Biochemist: What is the target, and where is its site?

Structural biologist: It is a protein containing a group II intron maturase-specific domain. The site is mostly helical and rich in arginine and lysine, with a tryptophan on a loop.

Biochemist: The target sequence is: MCEASYCKDINRQELYPVTGFTFLGYEFRPRKAVDKYGRVYVNFSPAVSREALCMMRQTIRSWHIQLKCDKRLEDLSNMFNPVLRGWLNYYSRFHASAMKPIWLHMNAFLTRWLMRKYKHLAWHKTRARKVLGKLAASTSKAFVHWEIGYAPTAE

The starting binder, a nanobody, is: QVQLQESGGGLVQPGGSLRLSCAASGLTDGIDRMGWFRQAPGKEREFVAMIAVEDGSTDYADSVKGRFTISRDNGKNTVYLQMDSLKPEDTAVYYCAAGLWDDDEDDDDDDDVSWGQGTQVTVSS

This is the structural model for those sequences.
């Protein structure tokens, strides 16, 4: 449902002056920089592209994590953590905070999985998120994005 | 902005049957589950039944298993609750609920459940 509105921003770029470009899944945008002599110049700096973020969101959606009610957290880690690690290693080389939406998207699907797996959570998203936070605290290495500071909190 | 409209409540004798309907309208694309809750006078609202939109899986409160059946019209956002073998303790206001999920939401802490106005079911001899 959300993929259409996300991709609209990519199409909208074609209607305005070009302010950057994409290469190998990175968006390079002009930024002001100052050299050691105080001279202002423009420098292109990379961050994960909008197209790459869209692809990663669609990939996570395609896993249908919420339907895997017979799986334990360890099973989901074994299935998907290698892909998340690949994305971290490739897309977090520059401006790594730009990957935050992907890590939160993954946590949202894990929350949805808990809501489908456990009856007492099915109508309580905040409670499910707190349960996921407790799981992340006790198994902080289950997913790579939890190790680097994007674990859900128990509060 | 989801609106839920219940219908089908009424007065019935013990052992009788009723069928409740709930139609969802408005911005329904985000609905991932629909269900029924009920509230008797002086009691807290309690879960009755739910159906997941994506795969049609169902769940029921223990007190209604084997007597109530939830179903969904795949072509419309309408759910039904078939209530058989009704007992006086089933007397309550029955509320339709829709759980919404936006896959693109950030780490927001709000529960997103839409509720109907409720329909009265009275089981009385």
């Amino acid at each position: 449902m959300c993929e259409a509105s996300y991709c609209k921003d990519i199409n909208r770029q074609e209607l305005y002056p070009v302010t950057g470009f994409t290469f190998l899944g990175y968006e390079f945008r002009p930024r002001k920089a100052v050299d050691k002599y105080g001279r202002v110049y423009v420098n292109f700096s990379p961050a994960v592209s909008r197209e790459a973020l869209c692809m990663m969101r669609q990939t996570i959606r395609s896993w249908h994590i919420q339907l895997k009610c017979d799986k334990r957290l360890e099973d989901l880690s074994n299935m998907f953590n290698p892909v998340l690690r690949g994305w971290l290693n490739y897309y977090s080389r520059f401006h790594a905070s730009a990957m935050k939406p992907i890590w939160l998207h993954m946590n949202a699907f894990l929350t949805r999985w808990l809501m489908r797996k456990y009856k007492h959570l099915a109508w309580h998203k905040t409670r499910a998120r707190k349960v996921l936070g407790k799981l992340a605290a006790s198994t902080s290495k289950a997913f790579v994005h939890w190790e680097i500071g994007y674990a859900p909190t128990a509060e | 902005q989801v609106q839920l409209q219940e219908s089908g409540g009424g007065l019935v004798q013990p052992g009788g049957s009723l069928r409740l309907s709930c139609a969802a309208s408005g911005l329904t694309d985000g609905i991932d589950r629909m269900g029924w809750f009920r509230q008797a006078p002086g009691k807290e609202r309690e879960f009755v039944a739910m159906i997941a939109v994506e795969d049609g899986s169902t769940d029921y409160a223990d007190s209604v298993k084997g007597r109530f059946t939830i179903s969904r019209d795949n072509g419309k956002n309408t759910v039904y609750l078939q209530m058989d073998s009704l007992k006086p303790e089933d007397t309550a206001v029955y509320y339709c609920a829709a759980g919404l999920w936006d896959d693109d939401e950030d780490d927001d802490d709000d529960d997103d459940v839409s509720w109907g106005q409720g329909t009265q079911v009275t089981v009385s001899s």

Structural biologist: Numbering runs sequentially along each chain, without an antibody scheme. All structures and outcomes here are computed, not measured, and may be mistaken.

Biochemist: If we mutate the binder's alanine 52 to tryptophan and glycine 99 to tyrosine, would it hold on more firmly?

Structural biologist: Yes, more firmly, by prediction. Both small residues only graze the target. Now Trp52 in CDR2 rests against target Arg116 and Ala122, and Tyr99 in CDR3 against target Met115 and Trp123. The rings probably fill empty space, though their contributions are inseparable here. This becomes the incumbent, the best design so far, on which the next round builds.

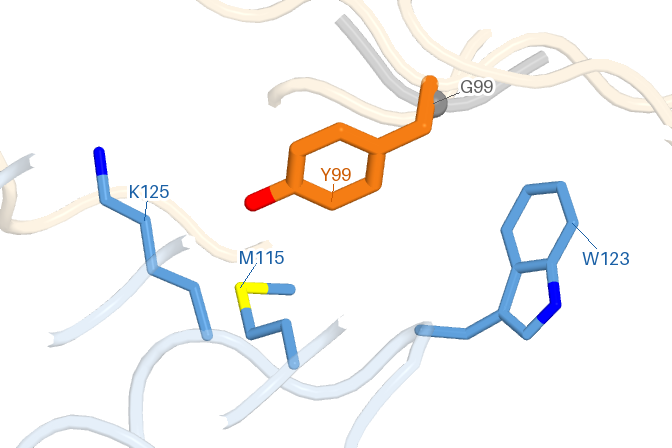
Glycine 99 to tyrosine near target Met115 and Trp123, with the old side chain gray, the new orange and target residues blue. Only one of the repeated predictions is pictured each time, with dashes for its possible hydrogen bonds; the description keeps to bonds found in a majority of the models.

Biochemist: Do serine 57 to arginine and aspartate 104 to tyrosine weaken binding?

Structural biologist: No, they are predicted to strengthen it. The binder's Ser57 hydrogen-bonds to target Arg116; arginine lies along that residue and bonds to its backbone, despite their like charges. In CDR3, Asp104 hardly reaches target Arg57, whereas tyrosine meets it and target Tyr6, Cys7 and Lys8. Either mutation could be responsible, and both join the incumbent.

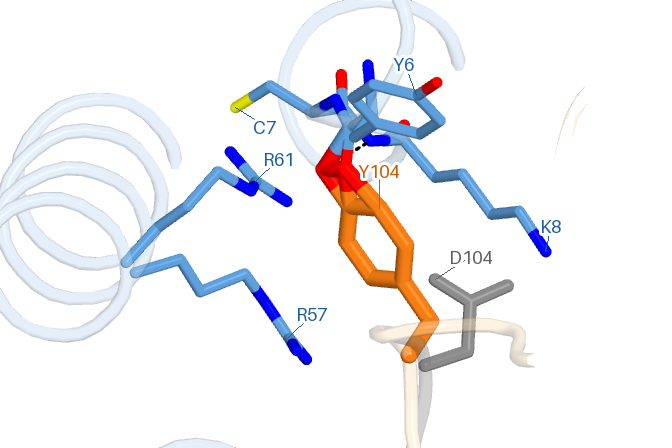
Aspartate 104 to tyrosine near target Tyr6, Cys7, Lys8 and Arg57.

Biochemist: Do aspartate 55 to asparagine and aspartate 102 to serine strengthen binding?

Structural biologist: No, modelled binding gets weaker. Asp55 loses its salt bridge to target Arg116, and Asp102 its bridge to target Lys8. Neutral side chains probably suit this positive surface less well. The incumbent stays.

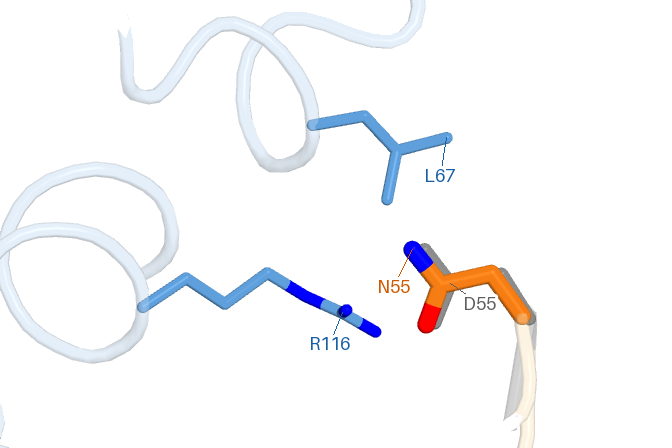
Aspartate 55 to asparagine near target Leu67 and Arg116.

Biochemist: What are aspartate 103 to valine and aspartate 111 to serine likely to do?

Structural biologist: Likely diminish binding, the predictions say. Asp103 bridges target Arg61 and Arg112, which uncharged valine cannot do. Asp111 touches target His124 and hydrogen-bonds to the backbone of target Lys125, while serine finds no lasting partner. Either loss could matter, and neither mutation is kept.

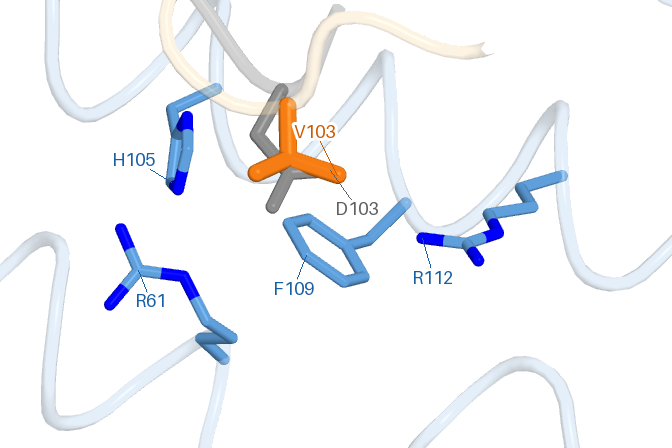
Aspartate 103 to valine near target Arg61, His105, Phe109 and Arg112.

Biochemist: Would I regret ordering tyrosine 104 to methionine?

Structural biologist: Not really; predicted binding is about unchanged. Methionine gives up the ring's packing and its hydrogen bond to the backbone of target Tyr6, merely brushing target Cys2 and Arg57. Those tyrosine contacts therefore seem dispensable, but without a gain, Tyr104 stays.

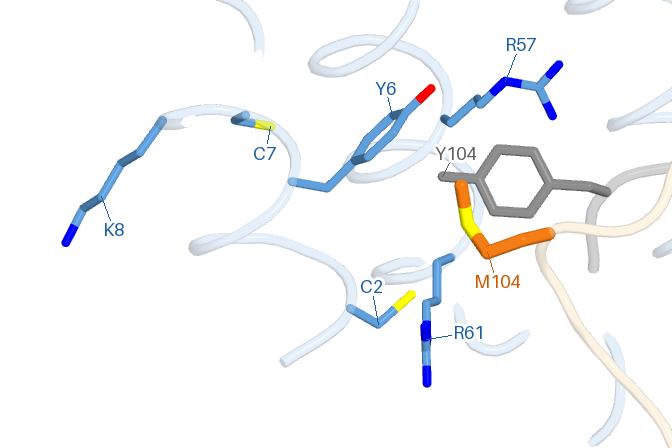
Tyrosine 104 to methionine near target Cys2, Tyr6, Lys8 and Arg57.

Biochemist: Is tryptophan 101 to phenylalanine favourable or unfavourable?

Structural biologist: Neither; it looks neutral in the model. This CDR3 tryptophan lies against target Ala108, Arg112, Met115 and Lys125. Phenylalanine keeps Ala108 and Arg112 and picks up Phe109, while the binder's Asp103 trades its bridge to Arg112 for other contacts. The exchanges may cancel. Trp101 remains.

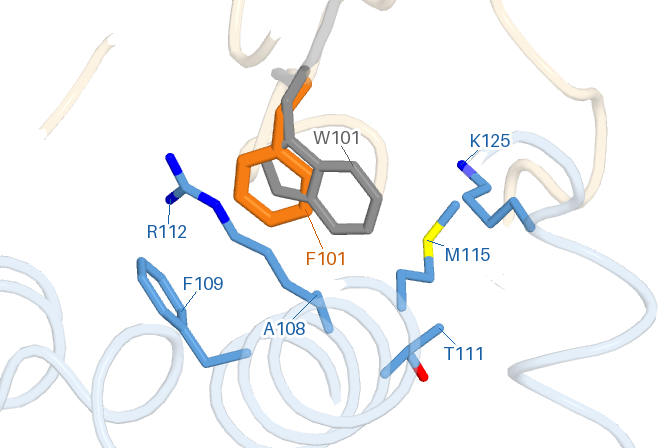
Tryptophan 101 to phenylalanine near target Ala108, Phe109, Arg112 and Met115.

Biochemist: With tryptophan 101 to tyrosine, would the binder grip more firmly?

Structural biologist: No, it is expected to grip less firmly. Of tryptophan's partners, tyrosine retains only target Arg112. Since phenylalanine is tolerated in this incumbent, the added hydroxyl may fit poorly here. We keep tryptophan.

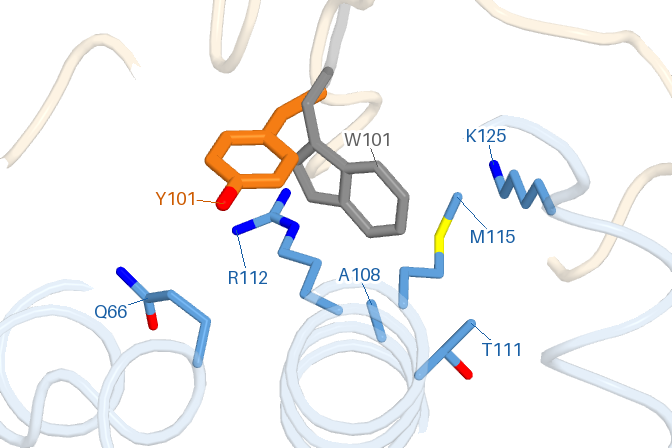
Tryptophan 101 to tyrosine near target Ala108, Arg112, Met115 and Lys125.

Biochemist: Do aspartate 103 to phenylalanine and aspartate 108 to proline weaken binding?

Structural biologist: Yes, in the prediction they do. Phe103 sits against target Phe109 and Arg112 but forfeits the salt bridges. Pro108 reaches target Ala108 and Lys125, where aspartate only skims target Arg129. The lost charge pairing at 103 is a plausible cause, though this round doesn't isolate it. Both are dropped.

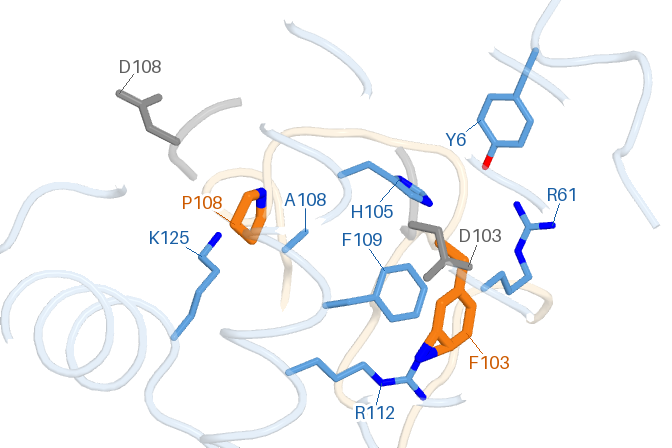
Aspartate 103 to phenylalanine and aspartate 108 to proline near target Arg61, Phe109, Arg112 and Lys125.

Biochemist: Do aspartate 32 to glycine and aspartate 55 to glutamate strengthen binding?

Structural biologist: No, predicted binding gets far weaker, and the binder cannot be placed reliably. In the incumbent, which stands, Asp32 in CDR1 bridges target Arg112 and Asp55 bridges target Arg116. Glycine removes a charge and may loosen the loop, while glutamate keeps its charge but reaches farther. Either could be to blame.

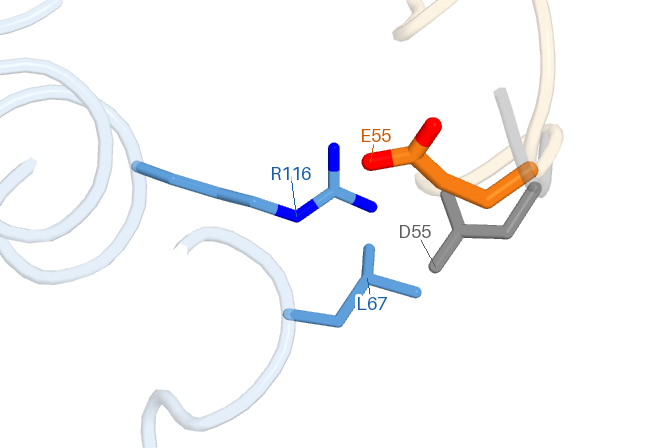
Aspartate 55 to glutamate near target Leu67 and Arg116, with the variant laid onto the incumbent's pose.

Biochemist: What would methionine 34 to serine and glycine 35 to glutamate likely do?

Structural biologist: Likely diminish binding sharply, with no dependable modelled complex. The original CDR1 residues scarcely touch target Trp123, so contacts don't explain it. These positions usually help build the nanobody's core, so the fold may suffer. Neither mutation survives.

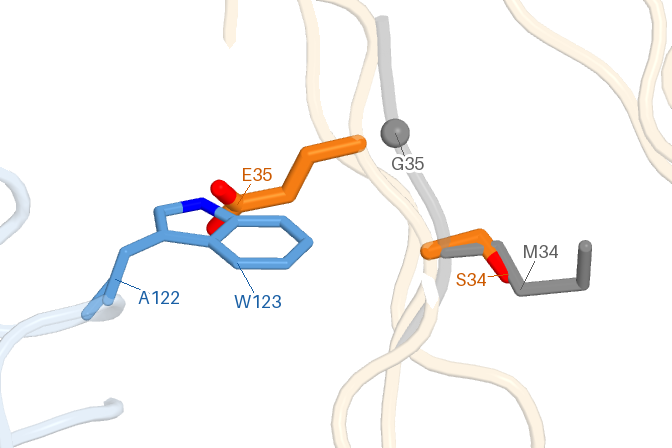
Methionine 34 to serine and glycine 35 to glutamate near target Ala122 and Trp123, with the variant laid onto the incumbent's pose.

Biochemist: Is tyrosine 99 to glutamine something I'd regret?

Structural biologist: Probably; computed binding gets worse. Glutamine still touches target Trp123 but loses Met115, and the binder's Trp52 loses target Ala122. This single mutation suggests that a broad ring suits the hydrophobic patch better than a flexible amide. Tyr99 stays.

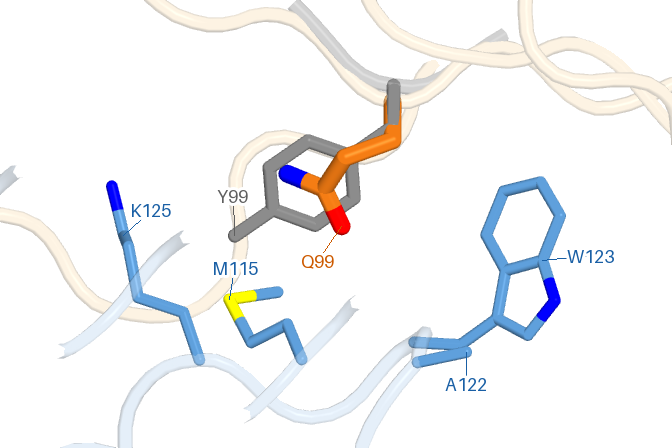
Tyrosine 99 to glutamine near target Met115, Ala122 and Trp123.

Biochemist: State whether tryptophan 52 to phenylalanine with tryptophan 101 to phenylalanine is favourable.

Structural biologist: The pair is predicted to be neutral. Phe52 keeps target Arg116 but not Ala122, and Phe101 again swaps target Met115 and Lys125 for Phe109. New salt bridges, from binder Glu54 to target Arg112 and binder Asp59 to target Lys119, may compensate. The incumbent is unchanged.

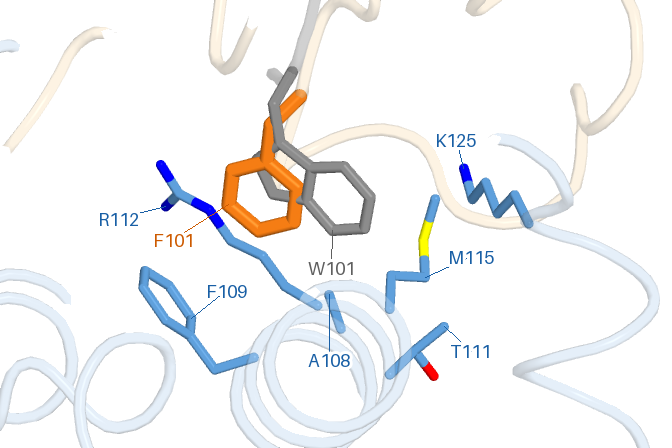
Tryptophan 101 to phenylalanine near target Ala108, Phe109, Arg112 and Met115.

Biochemist: Would arginine 33 to isoleucine and aspartate 110 to glutamine give a firmer hold?

Structural biologist: No, the predicted hold is about the same. Isoleucine preserves the packing on target Trp123 but loses arginine's hydrogen bond to the backbone of target Ala122. Position 110 goes from grazing target Lys125 to bonding with it through the binder's backbone, perhaps an even trade. Neither is adopted.

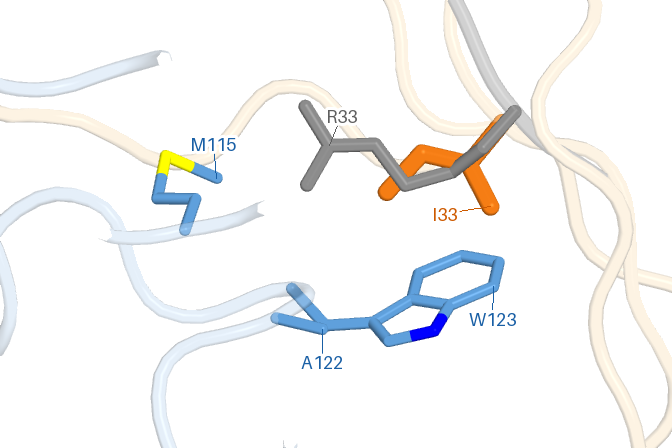
Arginine 33 to isoleucine near target Met115, Ala122 and Trp123.

Biochemist: Does aspartate 108 to serine weaken binding?

Structural biologist: No, it is predicted to strengthen it. Aspartate makes little contact with target Arg129, whereas Ser108's backbone hydrogen-bonds to target Lys125. Binder Asp62 also gains a bridge to target Lys119. Shedding an underused charge may help this crowded, acidic loop settle. This is the new incumbent.

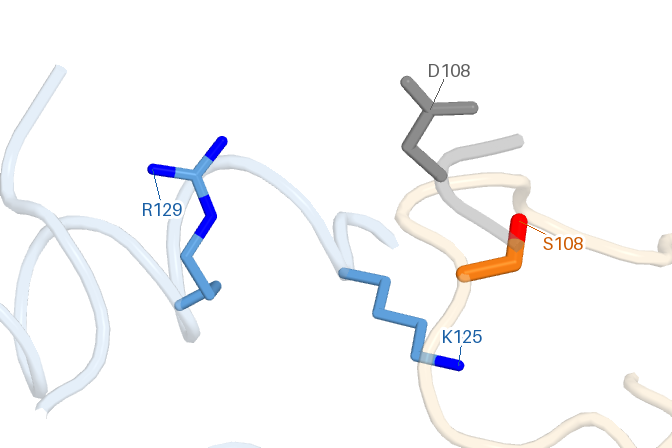
Aspartate 108 to serine near target Lys125 and Arg129.

Biochemist: Do tryptophan 101 to phenylalanine and serine 108 to proline strengthen binding?

Structural biologist: No, binding is modelled as weaker. Phenylalanine again leaves target Met115 and Lys125, and proline exchanges the bond to Lys125 for contact with target Arg129. Binder Asp103 also loses its bridge to target Arg112. The cause could lie with either mutation, and both are discarded.

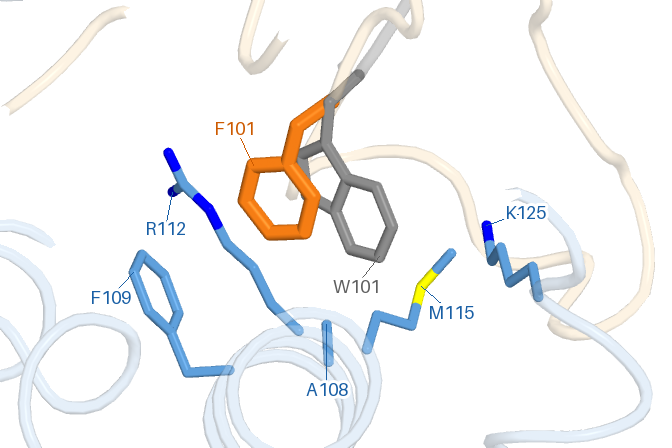
Tryptophan 101 to phenylalanine near target Phe109, Arg112, Met115 and Lys125.

Biochemist: What is tryptophan 101 to phenylalanine alone likely to do in this incumbent?

Structural biologist: Likely diminish binding, by prediction. Tryptophan covers target Arg112, Met115 and Lys125, but phenylalanine now keeps only Arg112, without the Ala108 and Phe109 contacts it makes in earlier rounds. A swap that is neutral alongside the binder's Asp108 is thus costly alongside Ser108, perhaps because the loop sits differently. Trp101 stays.

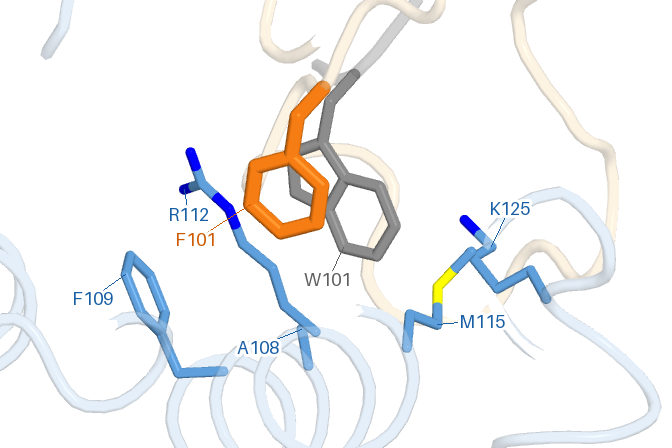
Tryptophan 101 to phenylalanine near target Arg112, Met115 and Lys125.

Biochemist: Which design is best overall?

Structural biologist: The incumbent carrying Trp52, Arg57, Tyr99, Tyr104 and Ser108. It is predicted to bind far better than the start, with a confidently modelled interface.

Its sequence is: QVQLQESGGGLVQPGGSLRLSCAASGLTDGIDRMGWFRQAPGKEREFVAMIWVEDGRTDYADSVKGRFTISRDNGKNTVYLQMDSLKPEDTAVYYCAAYLWDDYEDDSDDDDVSWGQGTQVTVSS

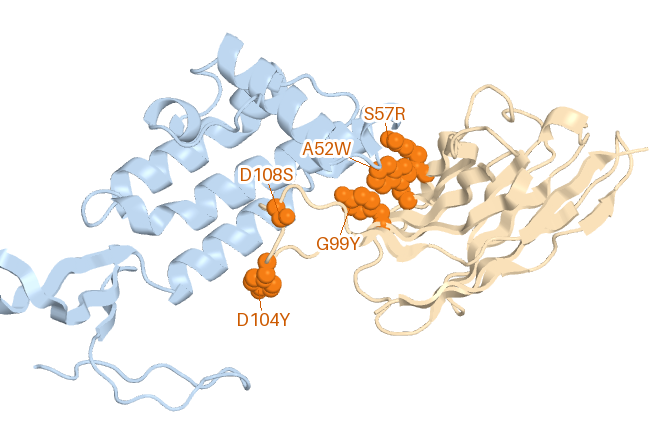
The whole final complex, target pale blue and binder pale orange, with side chains that differ from the start as orange spheres.

Biochemist: What does this target want from a binder?

Structural biologist: The predictions favor hydrophobic packing surrounded by well-placed acids. Binder Phe37, Met50, Tyr99 and Val113 gather around target Trp123. Position 99 prefers a ring to glutamine, 101 is safest as tryptophan, and 52 accommodates an aromatic against target Arg116. Aspartates at 32, 55 and 103 pair with target arginines and seem worth keeping, although each is mutated only alongside another residue. Position 108 does better as serine than aspartate, and 104 accepts tyrosine or methionine. Avoid stripping out salt-bridging acids, putting tyrosine at 101, disturbing Met34 and Gly35 together, or assuming that a neutral swap stays neutral once its loop changes.